# Reading a Binding Interface One Mutation at a Time: A Minibinder for a DUF4440 Protein

The target was a DUF4440 domain-containing protein from Actinomycetota.

Target sequence: MDATAGIHEGNEKFKRAVREADSATPPSLYTRDGKILPPNADAVSGSDSIADFWESFFELGITEARPVTQEVIPMGEYALEVGEFSVFSKDDLVDRGKIMVLWKKEDGVWKMHRDTWNSSVPLPEP

The starting design was a 64-residue minibinder.

Starting binder sequence: MRKRLSRKEYYEEVKKYIQKFPKEDQKVVFENWDKLSDDDLHILAGIVKYGFYVALRKFAAALR

Modelled complex:
């Protein structure tokens, strides 16, 4: 499966996990040594910690995530995705921003290797 | 579901991670600590641990 198709499939699985508040599946969407690199927090690695991160995210009341891939740069067994995201609590937009995700083909399956994003919504002044 | 902690454990967890957030929000949280339910503390601990900045701003605003 080429990188663009693999990334689309992975993003569709993630979107479904969010809709279902399923924190058990997301760790399998990452490589064995995959990491979440969130803004304003330490990196998250390991299946249990990745599940914990997404469960905490769902506990905010997030019910939908909408990643939109804008660019895929294939580099053999790796591919760089650049795009945007938005997240919703029911019909309310909670956040939007940009993603840059390094994907890796692991055992024939495209998985997130380094998952990072940052908001496009201005933060309140300190 | 993420494991529930004691109120003392939530205090230590929140204190550890909240320092990177705006001082005004920190103040509101601790000034209202005794009014927060165990459910509130459970959510708050995740918010500060994983850097959910906008969520903390909303959480603190609701306490004012």

The binder lay against a target helix running roughly from S49 to L60, with loops on either side (P38 to V44 and L123 to P126) and a strand at L93 and V94. Its third helix supplied H42, I47 and Y50. The loop that followed held G51 and F52, and the fourth helix supplied Y53, A55 and R57. Near the start of the chain, the binder's R2 met the acidic residues D52, E55 and E59 of the target.

All structures and outcomes here were computed, not measured: each verdict is a prediction resting on a score for a modelled interface. Each mutant was built on the parent, the best design so far, and replaced it only if predicted to bind better.

## 1. K to I at position 20, G to H at position 51

In the parent, K20 sat in a binder loop against the target's N40. G51, in the loop after helix 3, lay lightly beside P39, N40 and A41. Computed for this pair: much weaker binding to the target. The model settled on no reliable pose, so there were no new contacts to read. Isoleucine removed a positive charge and histidine put a bulky ring where there had been no side chain; either may have hurt.

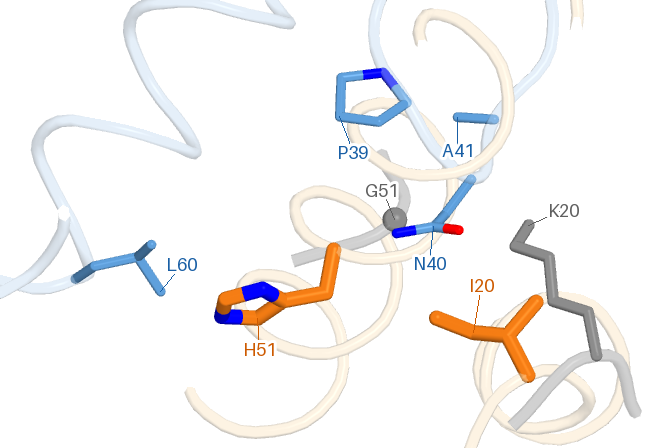
Close-up of K to I at position 20 and G to H at position 51, on the parent's pose, near target residues P39, N40, A41 and L60; old side chains are gray, new ones orange and the target's residues blue. The close-ups each come from a single predicted structure, whose polar contacts are dashed; some don't hold up in repeat predictions, and the text doesn't count them.

## 2. G to D at position 51, F to H at position 52

The parent's F52 was a loop residue buried against F53, S56, F57 and L60 of the target helix, and its neighbor G51 skirted P39, N40 and A41. Where both mutations were made, this binder's predicted affinity slipped badly, and the binding pose became unreliable. Histidine is aromatic but more polar than phenylalanine, which probably suited this greasy patch less well. The new aspartate may also have contributed.

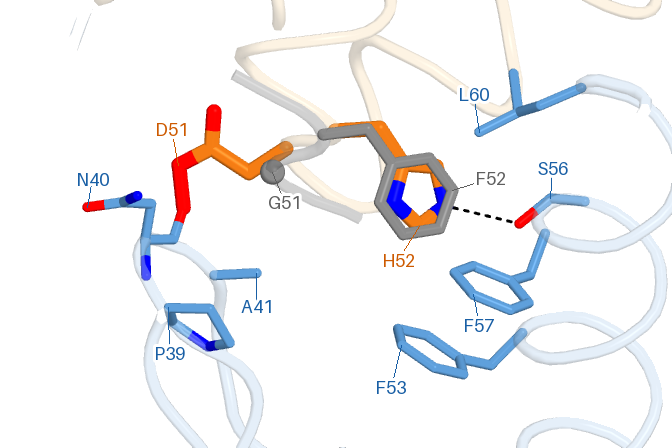
Close-up of G to D at position 51 and F to H at position 52, near target residues F53, S56, F57 and L60.

## 3. H to N at position 42, Y to W at position 50

Both residues sat on helix 3 of the binder. H42 hydrogen-bonded to the target's E59, while Y50 lay against V44, D52, F53 and S56 and hydrogen-bonded to D52. With the two mutations introduced, the modelled complex was far weaker, and no dependable interface emerged. Tryptophan is larger than tyrosine and lacks its hydroxyl, so it may have fitted poorly, though the change at position 42 could share the blame.

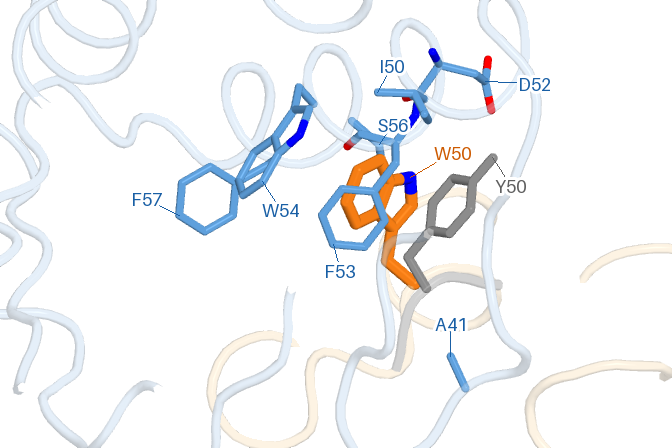
Close-up of Y to W at position 50, on the parent's pose, near target residues D52, F53, S56 and F57.

## 4. K to Q at position 20, G to T at position 46

K20 still rested on the target's N40 in the parent, and G46, on helix 3, came just within reach of S56. Scored: Q at 20 with T at 46. Verdict: a large predicted loss. The model could not place the mutant with confidence. Glutamine stayed polar but gave up lysine's charge, while threonine added bulk at a tight spot. The pair cannot be separated.

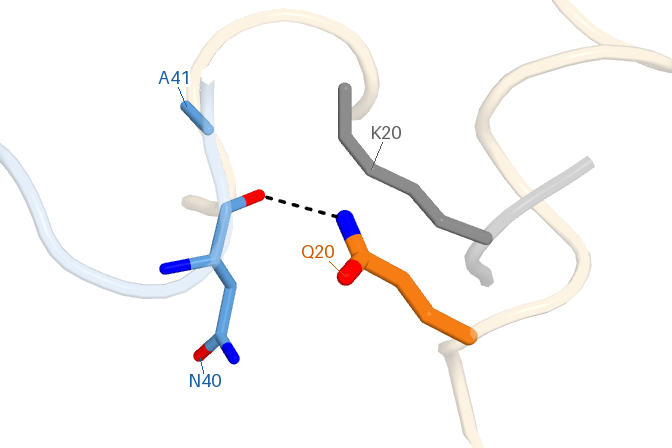
Close-up of K to Q at position 20, near target residues N40 and A41.

## 5. G to E at position 51, Y to R at position 53

G51 brushed the P39 to A41 loop of the target, and Y53, at the start of helix 4, rested on L123. Swapped in together, these mutations were predicted to leave a much weaker binder. Again there was no trustworthy pose. Glutamate put a long, charged side chain where glycine had none, a plausible source of trouble, but arginine at 53 was not tested alone.

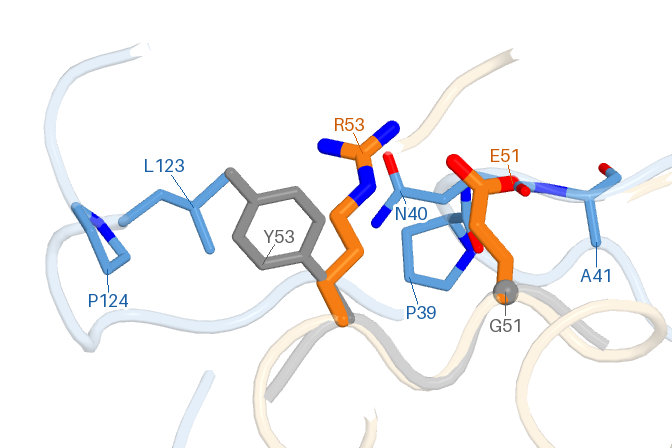
Close-up of G to E at position 51 and Y to R at position 53, on the parent's pose, near target residues P39, N40, A41, L123 and P124.

## 6. R to E at position 2, A to L at position 55

R2 packed against D52, E55 and S56, formed salt bridges with D52 and E59, and hydrogen-bonded to E55 through its backbone. A55, on helix 4, sat on L60. Computed for this mutant: weaker binding to the target, a clear loss. The binder shifted. E2 kept only S56, L55 moved to V94, and the contacts of I47 with L60 and of Y50 with V44 and D52 disappeared. New contacts elsewhere, such as K20 on L123, did not compensate. An acid facing the target's acids is a likely part of the cause.

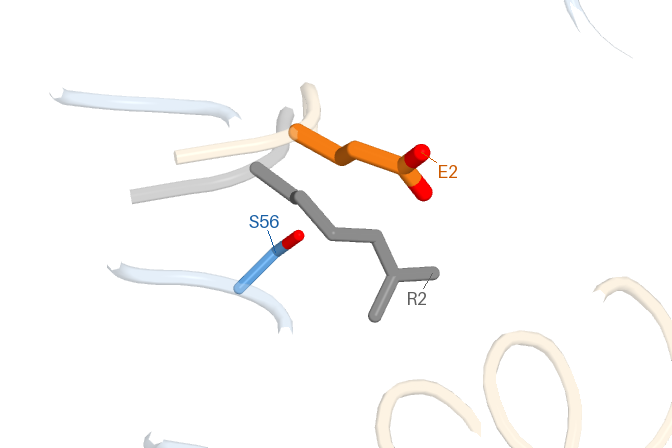
Close-up of R to E at position 2, with the old binder laid onto the new pose, near target residue S56.

## 7. G to A at position 51, F to M at position 52

The same two loop residues changed again: G51 beside P39, N40 and A41, and F52 on F53, S56, F57 and L60. Where these mutations were made, predicted affinity fell sharply, and the modelled pose could not be trusted. Methionine is nonpolar but has no aromatic ring, so greasiness alone may not have been enough at 52. Even alanine's small side chain at 51 remained a possible contributor.

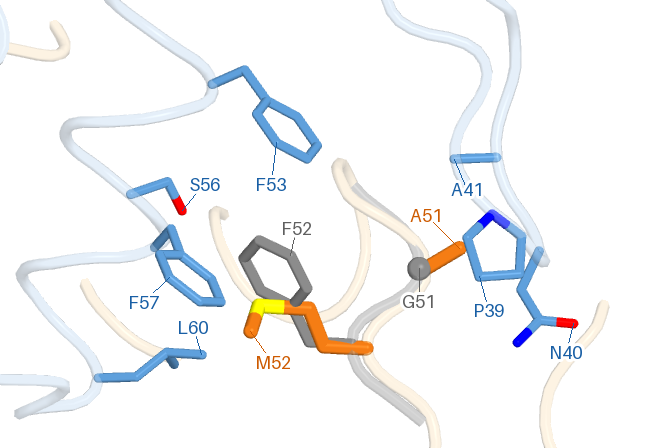
Close-up of G to A at position 51 and F to M at position 52, on the parent's pose, near target residues F53, S56, F57 and L60.

## 8. Y to N at position 50, A to R at position 55

Y50 covered V44, D52, F53 and S56, with a hydrogen bond to D52, and the small A55 sat against L60. When both mutations were introduced, the complex was predicted to be far weaker, with no settled arrangement. Asparagine is much smaller than tyrosine and has no ring to cover that surface, while arginine is far larger than alanine. Both changes look unfavorable, but their shares are unknown.

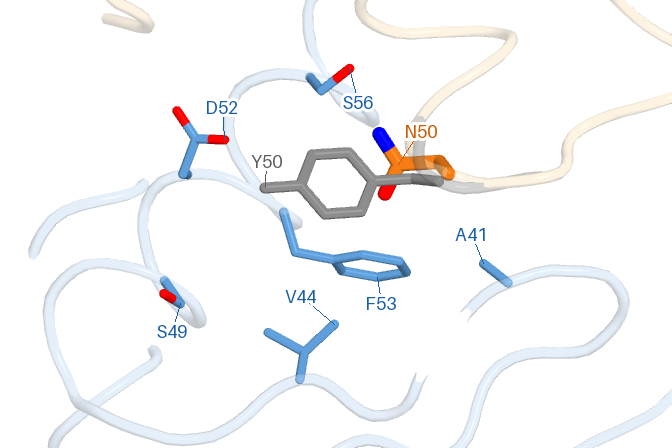
Close-up of Y to N at position 50, on the parent's pose, near target residues V44, D52, F53 and S56.

## 9. K to L at position 20, K to R at position 49

K20 lay on N40, and K49, on helix 3, made slight contact with A41 and D52. Scored: L at 20 with R at 49. Verdict: a large predicted loss, again without a credible pose. Arginine preserved the positive charge at 49, whereas leucine removed it at 20. That makes position 20 the likelier culprit, though not a proven one.

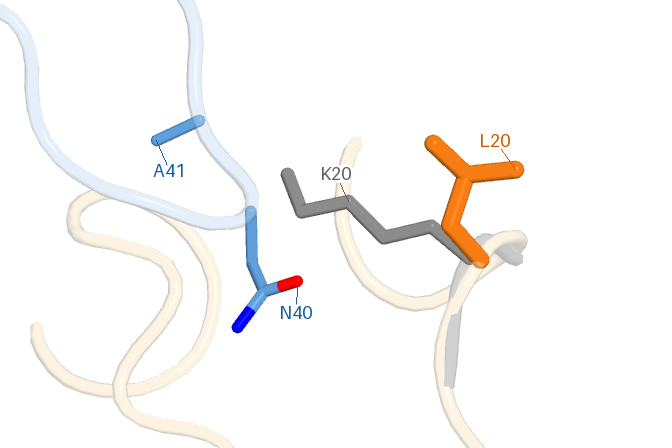
Close-up of K to L at position 20, on the parent's pose, near target residues N40 and A41.

## 10. H to E at position 42, Y to F at position 50

H42 held its hydrogen bond to E59, and Y50 combined broad packing with its bond to D52. With this pair swapped in, the design was expected to be a much weaker binder, and its pose was unreliable. Glutamate put a negative charge near the target's own E59, probably causing repulsion. Phenylalanine kept the ring but lost the hydroxyl, which may have added to the damage.

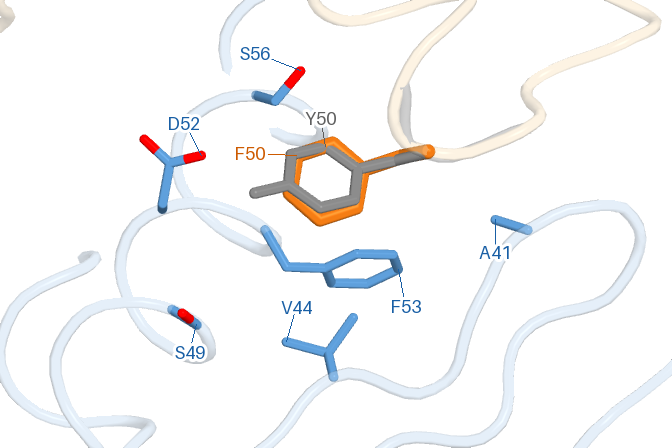
Close-up of Y to F at position 50, on the parent's pose, near target residues V44, D52, F53 and S56.

## 11. K to G at position 49, F to Q at position 52

K49 lightly touched A41 and D52; F52 filled its place among F53, S56, F57 and L60. Computed for this mutant: much weaker binding to the target. No firm pose resulted. Glutamine is polar and has no ring, a poor match for a largely nonpolar surface, although glycine within a helix may also have been harmful.

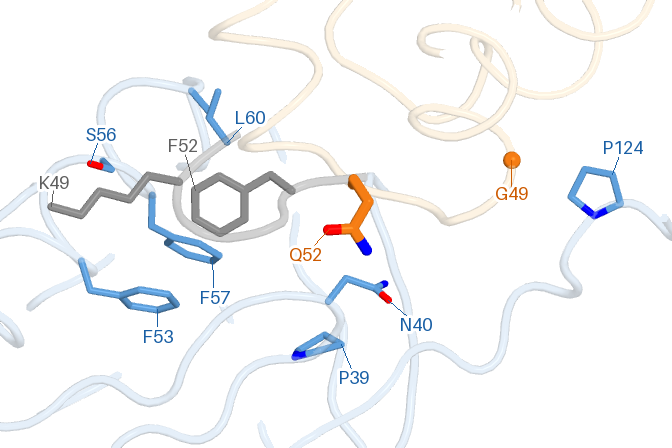
Close-up of K to G at position 49 and F to Q at position 52, near target residues F53, S56, F57 and L60.

## 12. H to T at position 42, Y to W at position 50

Tryptophan returned at 50, in place of the tyrosine on V44, D52, F53 and S56, this time with threonine replacing the H42 that bonded to E59. Where these mutations were made, predicted affinity dropped steeply, and the model found no convincing pose. Tryptophan's extra size remained a reasonable suspect, since it had now failed beside two different residues at 42, but it was never tried alone.

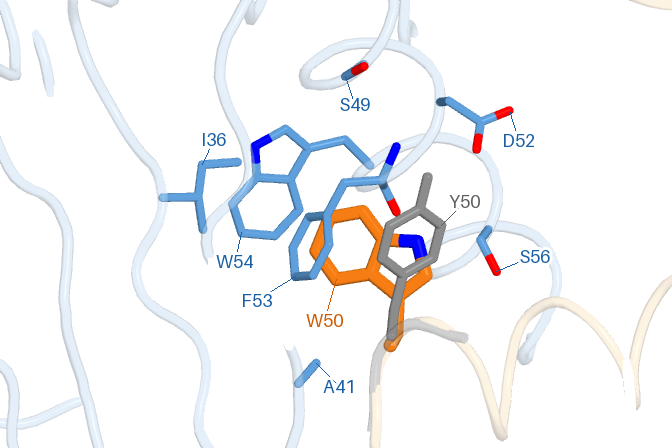
Close-up of Y to W at position 50, on the parent's pose, near target residues A41, D52, F53 and S56.

## 13. Y to E at position 53, V to N at position 54

Y53 rested on the target's L123, while its helix 4 neighbor V54 had no lasting contact. When the two mutations were introduced, the modelled complex was tighter, and this mutant became the new parent. E53 kept L123 and gained a hydrogen bond to N40; N54 lightly touched V94, L123 and P124. Elsewhere, K20 formed a salt bridge with D42, R57 reached L123 and R64 reached P126. The added polar contacts plausibly helped, but the pair shares the credit.

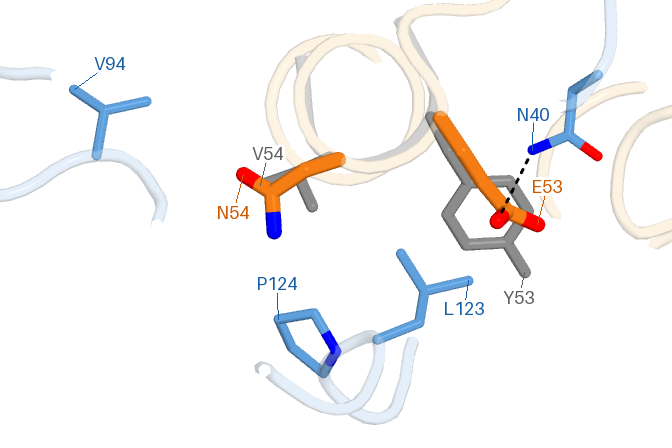
Close-up of Y to E at position 53 and V to N at position 54, near target residues N40, V94, L123 and P124.

## 14. P to S at position 22, N to V at position 54

In the new parent, the loop residue P22 grazed L123, and N54 grazed V94, L123 and P124. Scored: S at 22 with V at 54. Verdict: a clear predicted loss. S22 had no lasting contact and V54 kept only V94. K20 gained contacts with N40 but lost its salt bridge to D42, and R64 left P126. The thinner contact around L123 and P124 may explain the result.

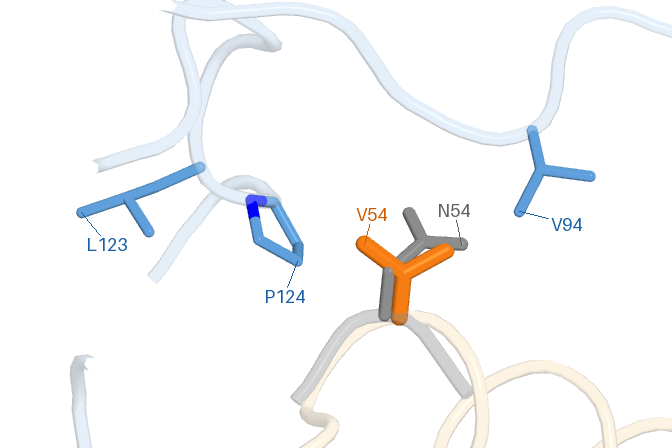
Close-up of N to V at position 54, near target residues V94, L123 and P124.

## 15. A to H at position 45, K to R at position 58

A45, on helix 3, had no lasting target contact, and K58, on helix 4, only grazed V94. With both swapped in, the binder was predicted to be stronger, and it became the parent. H45 still made no lasting contact, but R58 now packed against V94. The salt bridges from R2 to D52 and K20 to D42 were lost, as was Y50's hydrogen bond to D52. The contacts therefore do not fully explain the gain; arginine's larger side chain may be part of it.

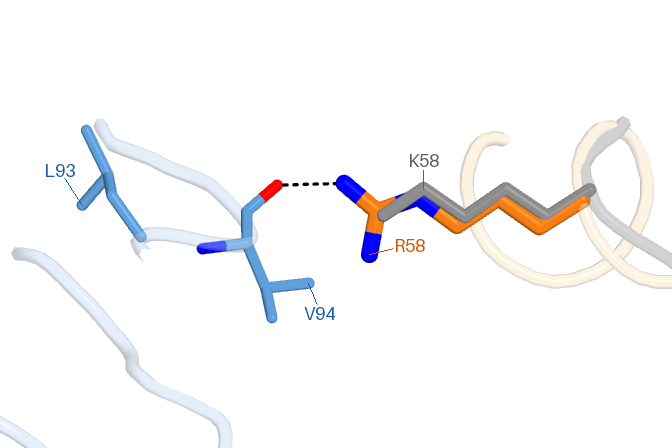
Close-up of K to R at position 58, near target residues L93 and V94.

## 16. P to Y at position 22, H to D at position 42

P22 made slight contact with L123, and H42 hydrogen-bonded to E59. Computed for this mutant: much weaker binding to the target, so the parent stayed. Y22 touched L123 and P124 only lightly, and D42 sat close to E59. R2 gained polar contacts with D52 and S56, but R64 lost P126. Repulsion between two negative charges is the likeliest reason.

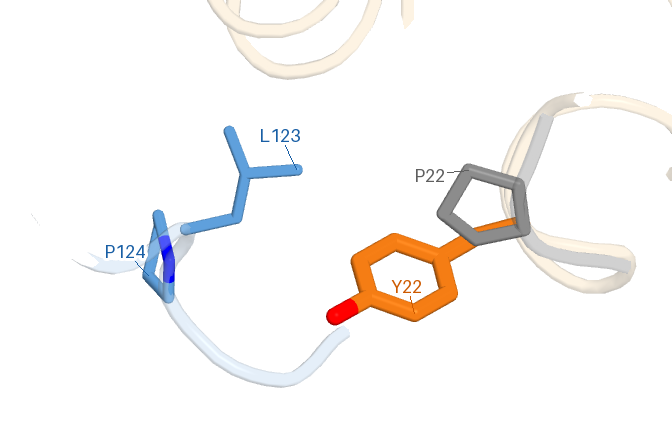
Close-up of P to Y at position 22, near target residues L123 and P124.

## The final design

The best design was the mutant from section 15. It carried E53, N54, H45 and R58, and was predicted to bind far better than the starting design.

Final binder sequence: MRKRLSRKEYYEEVKKYIQKFPKEDQKVVFENWDKLSDDDLHILHGIVKYGFENALRRFAAALR

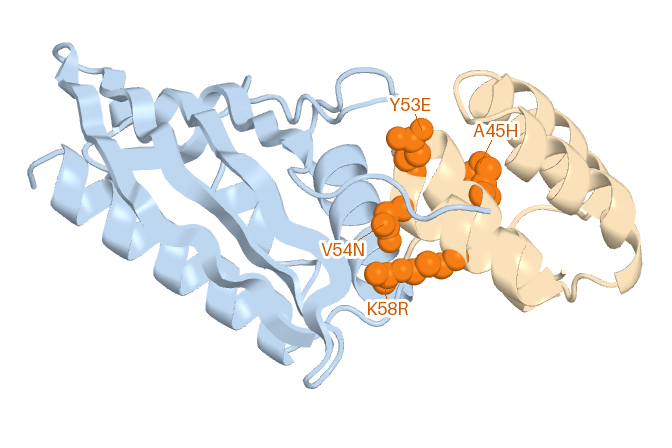
The whole final complex, with the target pale blue, the binder pale orange and the side chains that differ from the start shown as orange spheres.

## What this target wants from a binder

The predictions favored a large, nonpolar aromatic at position 52, against the target's F53, F57 and L60: histidine, methionine and glutamine all accompanied large losses. They favored tyrosine at 50 over tryptophan, phenylalanine or asparagine, although the final design did without its hydrogen bond to D52. Histidine suited 42, beside E59, and acids there looked especially risky. Every one of these mutations came with a partner, so the lessons are strong hints, not proof.

Near the target's acidic residues, the predictions favored positive charge: arginine at 2 and, more tentatively, lysine at 20. Glycine at 51 and a small residue at 55 were best left alone. Helix 4 offered the room for improvement, with glutamate at 53 and asparagine at 54 near N40 and L123, and arginine at 58 against V94. What to avoid, on these predictions, is acid facing acid, polar replacements for F52, and added bulk at 51 or 55.